# Designing a nanobody against a Streptomyces homeodomain-like protein

The target is a homeodomain-like domain-containing protein from Streptomyces, possibly just one domain of it: MNTPMDRARLVTWIATGRAREAREGAGWTRVRVAETCGVTLRTVYRWENEARVPRGAAAGRYYALLDRWINGPEMLLTDEKGTER

The starting nanobody, numbered sequentially along its chain: DVQLQESGGGSVQAGGSLTLSCTASGLIYSESAMGWYRQAPGKERELIATISSDGTAFYKDSVQGRFIITRDNTGDNTKSTVTLQMNRLKPEDTAVYYCNTLSIDTGESTWGQGTRVTVSS

Folding the sequences together gives this model.
């Protein structure tokens, strides 16, 4: 996520509510997103509900989650046994 | 420095229609998304509809087919007006409706003061 098109996609996902829908569809809590992105729970709430757009490293991490959920059905990166040992 | 003026709220019976209007001053209209959010008491603010500067519109599923968003970017670079036509209103549409602008380049938002809509059974 380091191109102007990637940023435009992120802003569009936030502006259209697609970011929240993708999180809910993936079964993730806002807490888990916050931990993954290195931000507070309140920050994730604002991304989803108050049209706030992340910057810096948080933007890259959020973009990666959203891109995977929206565009990336590749099972090699999301193998469900990855959370079991 | 973007300023928003909202209008068009009020009370209507279920099945009725209302039109909300929002005029943004000081906006570079080619580089922003504009839209409407709503918040009912005790609920989270939710995105209802947005429209890009090129006229592409997006709608939350619960309002798709009932609400129509349009955007008029005048030849004056200082103003854009977004209109939300709300048809077949239901009591669950009762909320304060907020106009929002979101800059694509900066990610900064500006919010209106809110327009109250009440739908009676």
């Amino acid at each position: 996520m380091n191109t102007p098109m990637d940023r435009a996609r992120l802003v569009t996902w936030i502006a259209t509510g697609r970011a929240r829908e993708a999180r809910e569809g993936a079964g993730w809590t806002r807490v888990r997103v916050a931990e993954t992105c290195g931000v507070t729970l309140r920050t994730v709430y604002r991304w989803e509900n108050e049209a706030r757009v992340p910057r810096g490293a948080a933007a890259g991490r959020y973009y990666a989650l959203l891109d995977r959920w929206i565009n990336g059905p590749e099972m090699l990166l999301t193998d469900e046994k990855g959370t079991e040992r | 420095d973007v300023q928003l003026q909202e209008s068009g709220g009020g009370s209507v019976q279920a099945g009725g229609s209302l039109t909300l209007s929002c005029t943004a001053s000081g906006l570079i209209y080619s580089e922003s998304a504009m839209g409407w959010y709503r918040q009912a008491p005790g609920k989270e603010r939710e995105l209802i509809a947005t429209i890009s500067s090129d006229g592409t519109a997006f709608y939350k599923d619960s309002v798709q087919g009932r609400f129509i968003i349009t955007r008029d970017n005048t030849g004056d670079n200082t103003k854009s007006t977004v209109t939300l036509q709300m048809n077949r209103l239901k009591p669950e549409d009762t909320a304060v409706y907020y106009c929002n602008t979101l800059s694509i380049d900066t990610g900064e938002s500006t919010w209106g003061q809110g327009t109250r809509v009440t739908v009676s059974s």

All structures and outcomes here are unverified predictions, computed rather than measured.

## 1. A33I and S52L

What happens when the binder takes A33I in CDR1 and S52L in CDR2?

Result: The candidate is predicted to bind more tightly, and becomes the incumbent, the best design so far. Where alanine only grazed target A15, I33 rests against both T12 and A15. L52 brushes target T16, which serine did not steadily reach. Elsewhere, binder T50 settles against T16 and the backbone of binder T106 hydrogen-bonds to target R7, while binder I104 loses target V11. Larger nonpolar side chains plausibly cover this helix better, though the credit cannot be divided.

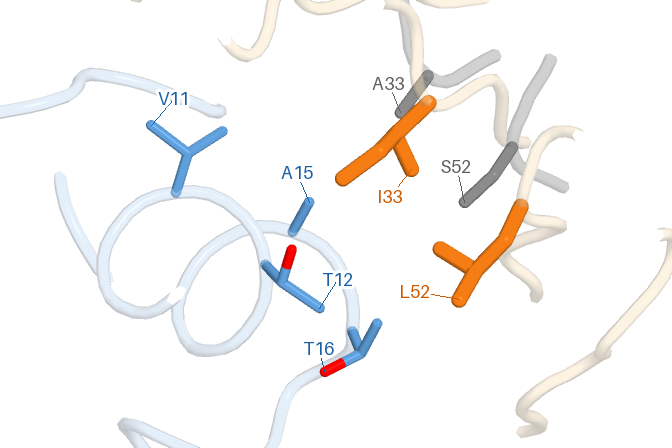
A33I and S52L near target V11, T12, A15 and T16, with old side chains gray, new ones orange and target residues blue. Here and below, any dashes link polar atoms that lie close in one sampled model; only those that persist from model to model count as bonds in the text.

## 2. I104F and D105W

How does CDR3 fare with the aromatic replacements I104F and D105W?

Result: The candidate underperforms badly in silico, and the incumbent stays. I104 lay against target A8 and D105 skimmed R7, but now the model cannot place the binder reliably. The rings may be too bulky for this end of the helix.

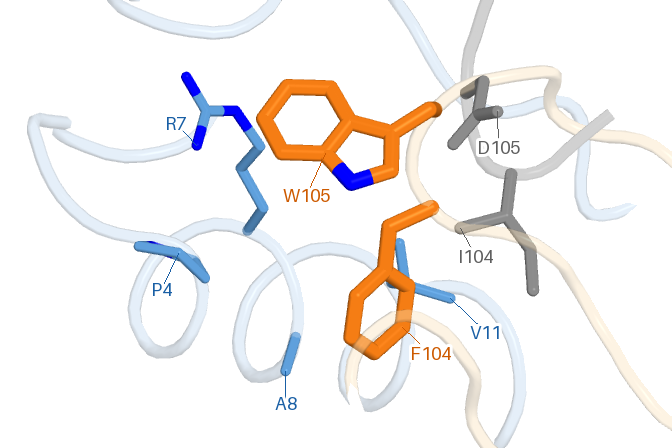
I104F and D105W beside target P4, R7, A8 and V11.

## 3. L102I and G107S

What do L102I and G107S, both in CDR3, do to the complex?

Result: They are predicted to destabilize it greatly, and neither is kept. L102 sat among target V11, A15 and V53, while G107 lightly touched R7 and V53. No dependable pose emerges. Serine might restrict a turn that needs glycine's flexibility, but either replacement could be responsible.

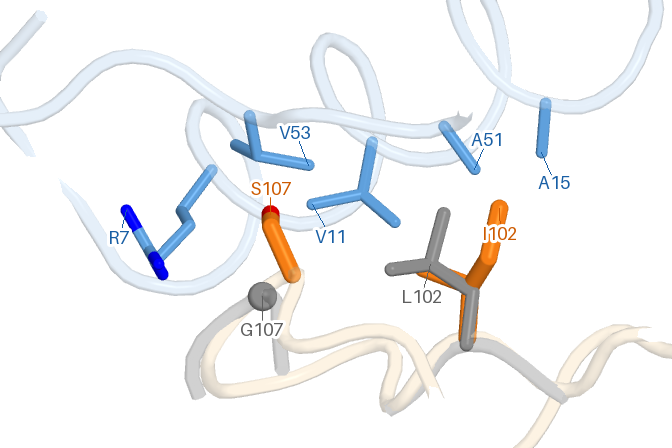
L102I and G107S overlaid on the earlier pose, with target R7, V11, A15, A51 and V53.

## 4. I104D and T106Y

What if CDR3 carries I104D and T106Y?

Result: The predicted effect is negative, so the incumbent stands. I104 met target A8, and the T106 backbone bonded to R7; the candidate's placement is uncertain. Aspartate puts a charge beside a nonpolar surface and tyrosine adds bulk, and either could be costly.

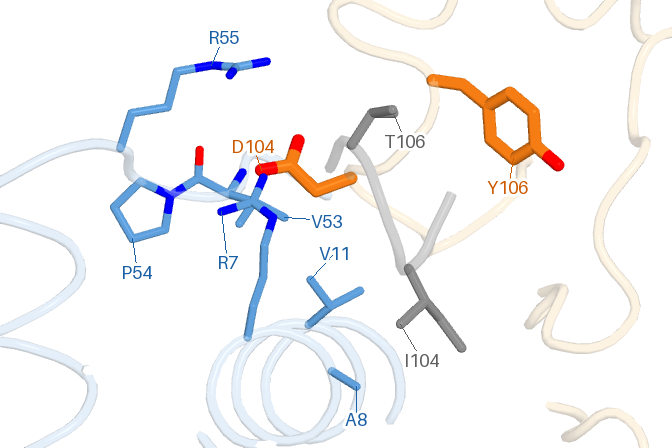
I104D and T106Y overlaid on the earlier pose, near target R7, A8, V11 and R55.

## 5. S103A and T106L

How does the binder respond to S103A and T106L in CDR3?

Result: It is much less likely to bind, by the model, and both are dropped. S103 made marginal contact with target V11, and T106 bonded to R7 through its backbone. The new complex has no trustworthy arrangement. Both replacements remove a hydroxyl, which may help shape the loop.

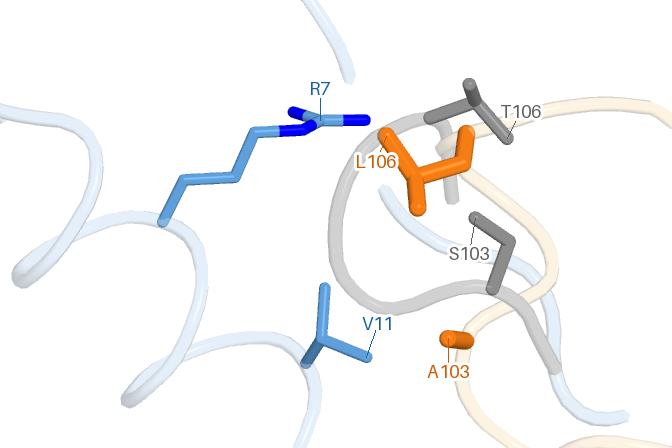
S103A and T106L overlaid on the earlier pose, beside target R7 and V11.

## 6. F58R and T106S

What comes of F58R in CDR2 together with T106S in CDR3?

Result: This candidate outperforms the incumbent in silico and takes its place. F58 leaned on target T16, whereas R58 forms a salt bridge with E21 and lies along R18, despite their like charges. S106 only grazes target R7, without threonine's backbone bond. Binder E44 gains a salt bridge to target R20, and binder T50 loses a hydrogen bond to the A15 backbone. The new charge pairs are a plausible source of the gain, though neither replacement is tested alone.

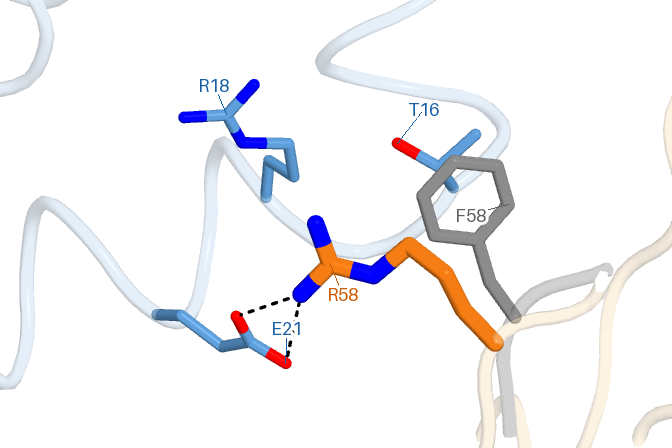
F58R with target T16, R18 and E21.

## 7. T50Y and R58Y

What do the tyrosines of T50Y and R58Y do in CDR2?

Result: The binder is predicted to bind far more weakly, and the incumbent remains. The model finds no convincing pose. Tyrosine at 58 cannot reproduce the salt bridge to target E21, and at 50 it may crowd target T16, against which threonine fitted.

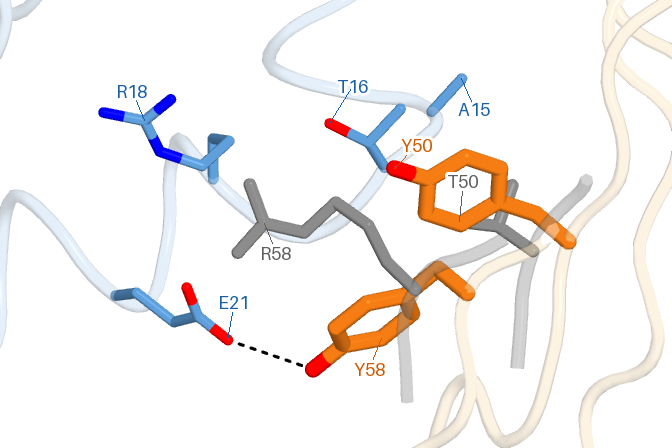
T50Y and R58Y near target A15, T16, R18 and E21.

## 8. S103N and I104L

How do the neighboring CDR3 replacements S103N and I104L fare?

Result: The pair underperforms in silico and is set aside. Asparagine, like serine, just brushes target V11. In this incumbent I104 reaches both A8 and V11, whereas leucine keeps only V11. Isoleucine's branching may suit the helix better, though S103N could contribute to the loss.

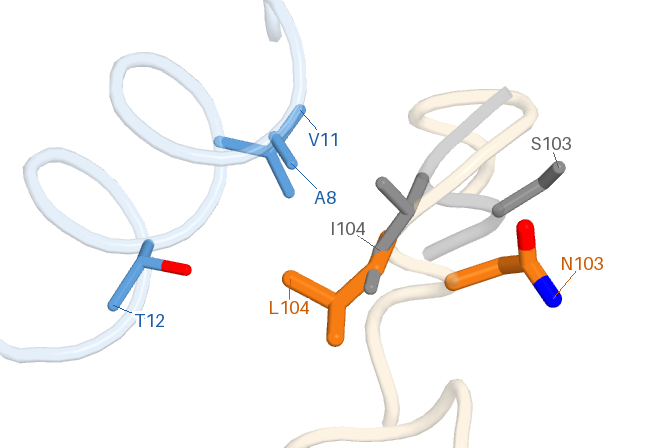
S103N and I104L beside target A8, V11 and T12.

## 9. I33L

What is the effect of I33L alone, in CDR1?

Result: It is predicted to destabilize the complex, so I33 stays. Both isomers contact target T12 and A15. Binder T50 regains its bond to the A15 backbone, while binder E44 loses its salt bridge to R20. A shift in the binder's seating may be involved, but the contacts at 33 do not explain the outcome.

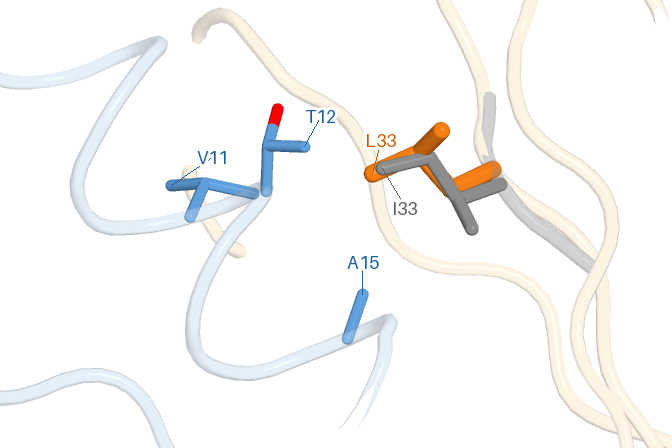
I33L with target V11, T12 and A15.

## 10. S106G

What happens when S106G removes a side chain from CDR3?

Result: The predicted effect is strongly negative, and serine is retained. S106 scarcely touched target R7, yet with glycine the binder cannot be positioned with confidence. So faint a contact hardly accounts for this; glycine may instead loosen the loop.

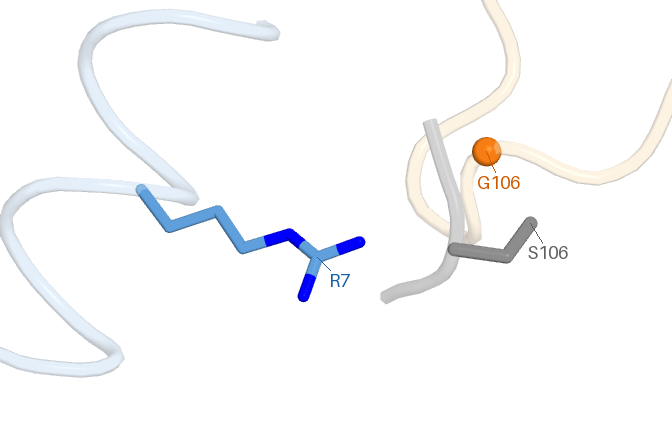
S106G overlaid on the earlier pose, next to target R7.

## 11. L102V and S109Y

How does CDR3 respond to L102V with S109Y?

Result: The candidate is predicted to bind more weakly, leaving the incumbent in place. Of leucine's target partners V11, A15 and V53, valine retains only A15. Y109 lies against target R52 and hydrogen-bonds to it, but gives up serine's bond to the A51 backbone. This pair alone cannot show which change is costly.

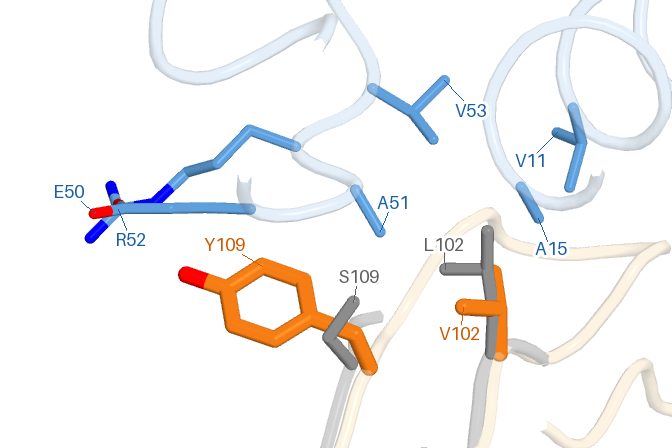
L102V and S109Y near target V11, A15, A51, R52 and V53.

## 12. R58G and L102I

What follows from R58G in CDR2 and L102I in CDR3?

Result: Binding becomes far less likely, by the model, and neither is carried forward. No reliable pose is found. Glycine removes the side chain that met target R18 and E21, a plausible cost, while isoleucine reshapes the one facing V11, A15 and V53.

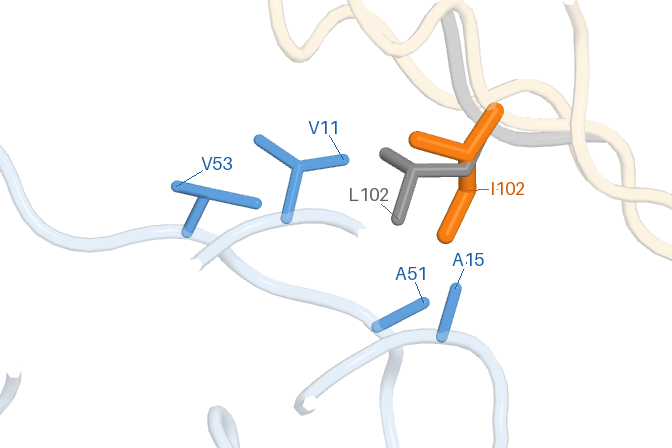
L102I overlaid on the earlier pose, with target V11, A15, A51 and V53.

## 13. S103D

What does the negative charge of S103D do in CDR3?

Result: The candidate underperforms in silico, so S103 stays. Either residue only skims target V11. Binder L102 picks up target A51, but in the framework Y37 loses target N49, and the R45 backbone loses its bond to target Y45. The cost appears indirect, since the contact at 103 is unchanged.

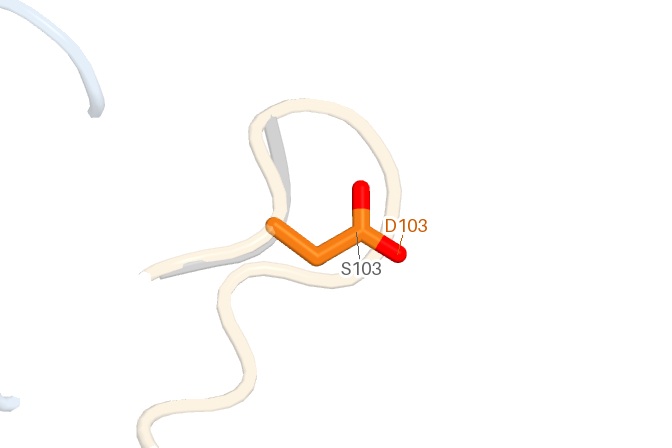
S103D, with no target residue close enough to be drawn.

## 14. L102V

How does the CDR3 replacement L102V fare by itself?

Result: It is predicted to stabilize the complex, and the candidate becomes the incumbent. Valine keeps target A15 and lets go of V11 and V53. Also lost are the framework contacts of binder Y37 with target N49, E44 with R20, and R45 with Y45. These losses do not explain the gain, though a shorter side chain might let the binder settle differently. Since candidate 11 differs only by S109Y, the tyrosine is the likely liability there.

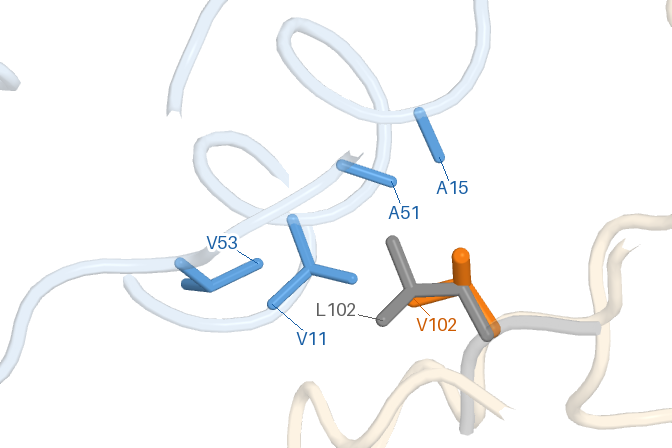
L102V with target V11, A15, A51 and V53.

## 15. I33F and V102I

What if I33F in CDR1 accompanies V102I in CDR3?

Result: The predicted effect is about neutral, and the incumbent is kept. F33 covers target T12, A15 and T16, just as I33 now does. I102 adds A51 to valine's contact with A15. Isoleucine is thus tolerated in this setting, which casts suspicion on its partners in candidates 3 and 12, G107S and R58G, without proving them responsible.

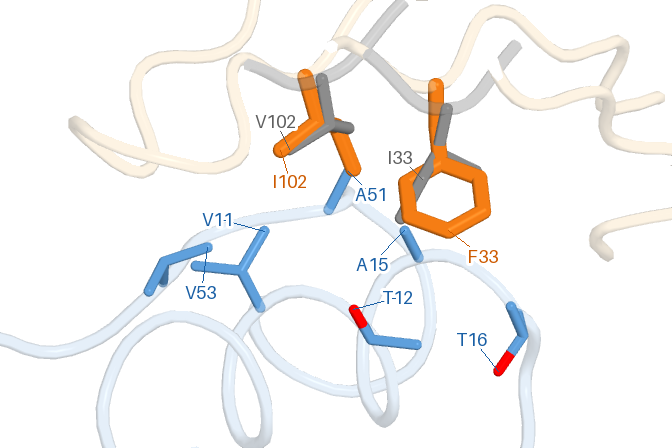
I33F and V102I near target T12, A15, T16 and A51.

## 16. S106G

What does S106G do now that the binder carries V102?

Result: Again the candidate is predicted to bind much more weakly, and it is discarded. In this incumbent the S106 backbone hydrogen-bonds to target R7 and R55. Glycine has the same backbone groups, yet yields no credible pose, suggesting that serine helps hold them in position.

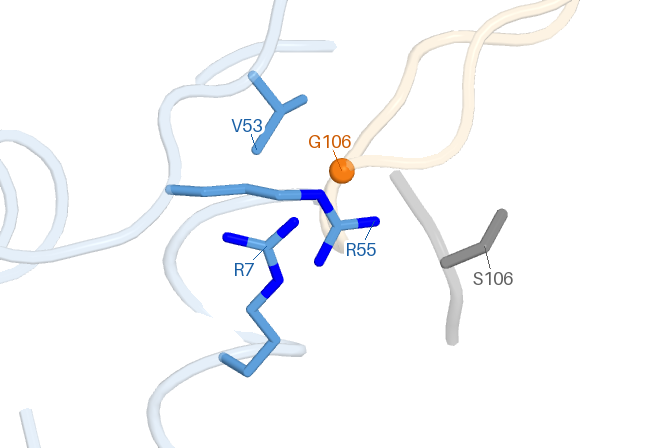
S106G overlaid on the earlier pose, with target R7, V53 and R55.

## 17. R58F and S106T

What happens when R58F and S106T restore the starting residues in CDR2 and CDR3?

Result: The complex is predicted to be destabilized, so R58 and S106 remain. F58 rests on target T16 but forfeits arginine's hydrogen bond to that residue's backbone, its contact with R18 and its salt bridge to E21. The T106 backbone holds R7 but not R55. Binder Y37 regains target N49, while binder I33 loses T16. The lost polar contacts probably matter, in agreement with candidate 6.

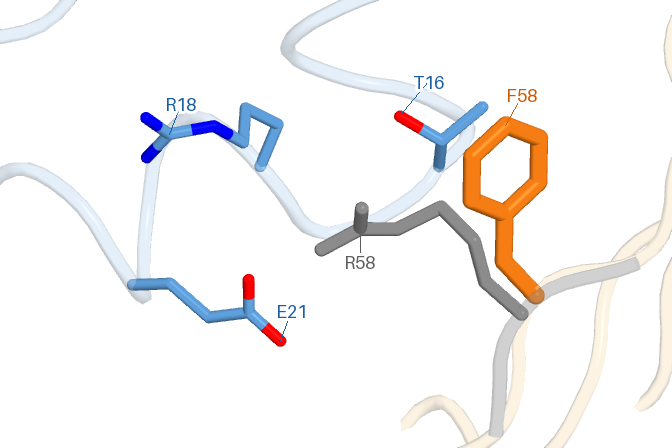
R58F beside target T16, R18 and E21.

## 18. S109T

What difference does the added methyl group of S109T make in CDR3?

Result: The candidate performs about the same in silico, and the incumbent stays. Threonine preserves serine's hydrogen bond to the target A51 backbone, so either small hydroxyl side chain seems to serve.

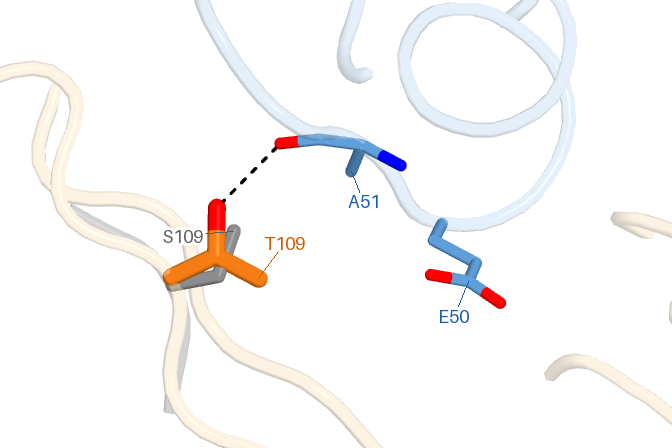
S109T next to target E50 and A51.

## 19. S103W and S106E

How does CDR3 fare with S103W and S106E?

Result: The predicted effect is strongly negative, and neither is adopted. S103 grazed target V11, and the S106 backbone bonded to R7 and R55; the candidate's pose is unresolved. Glutamate might seem suited to those arginines, but its length, or tryptophan's bulk, may disrupt the loop.

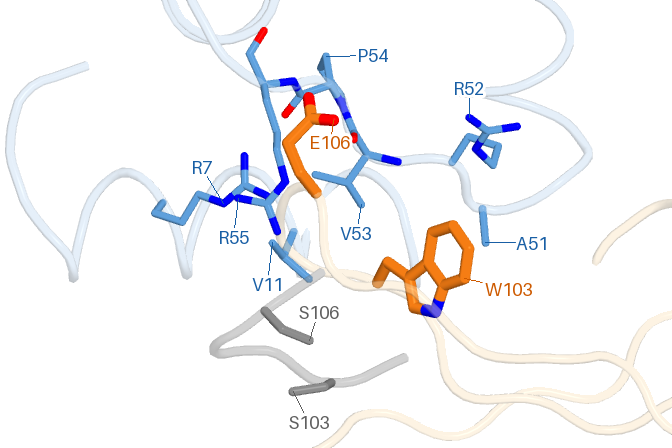
S103W and S106E overlaid on the earlier pose, near target R7, V11, V53 and R55.

## The final design

Candidate 14 is the best overall, carrying A33I, S52L, F58R, L102V and T106S. It is predicted to bind far more tightly than the starting nanobody, with moderate confidence in the modelled interface.

Its sequence is: DVQLQESGGGSVQAGGSLTLSCTASGLIYSESIMGWYRQAPGKERELIATILSDGTARYKDSVQGRFIITRDNTGDNTKSTVTLQMNRLKPEDTAVYYCNTVSIDSGESTWGQGTRVTVSS

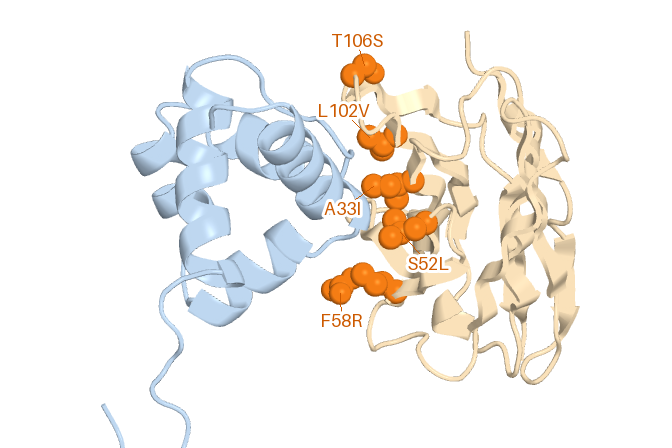
The whole final complex, with the target pale blue, the binder pale orange and side chains that differ from the start as orange spheres.

## What the target wants from a binder

The predictions favor nonpolar cover for the target helix bearing A8, T12, A15 and T16. Binder I104 meets A8, V102 meets A15, and I33 spans T12, A15 and T16, with L47 and T50 also against T16. Isoleucine is preferred to leucine at 33, and valine to leucine at 102, even though valine touches less of the target.

Around that patch, they favor polar partners. Binder R58 pairs with target E21 and bonds to the T16 backbone. Serine at 106 presents its backbone to target R7 and R55, and serine or threonine at 109 bonds to the A51 backbone. In the framework, E44 engages target R30, Y45 and N49, and W111 lies against E50, though no replacement tests these.

The clearest things to avoid, by the model, are glycine at 106, aspartate at 103, leucine at 33 and tyrosine at 109. Removing R58, replacing G107, or putting bulky residues at 50 or 103 to 106 also looks unfavorable, although that evidence comes only from paired replacements.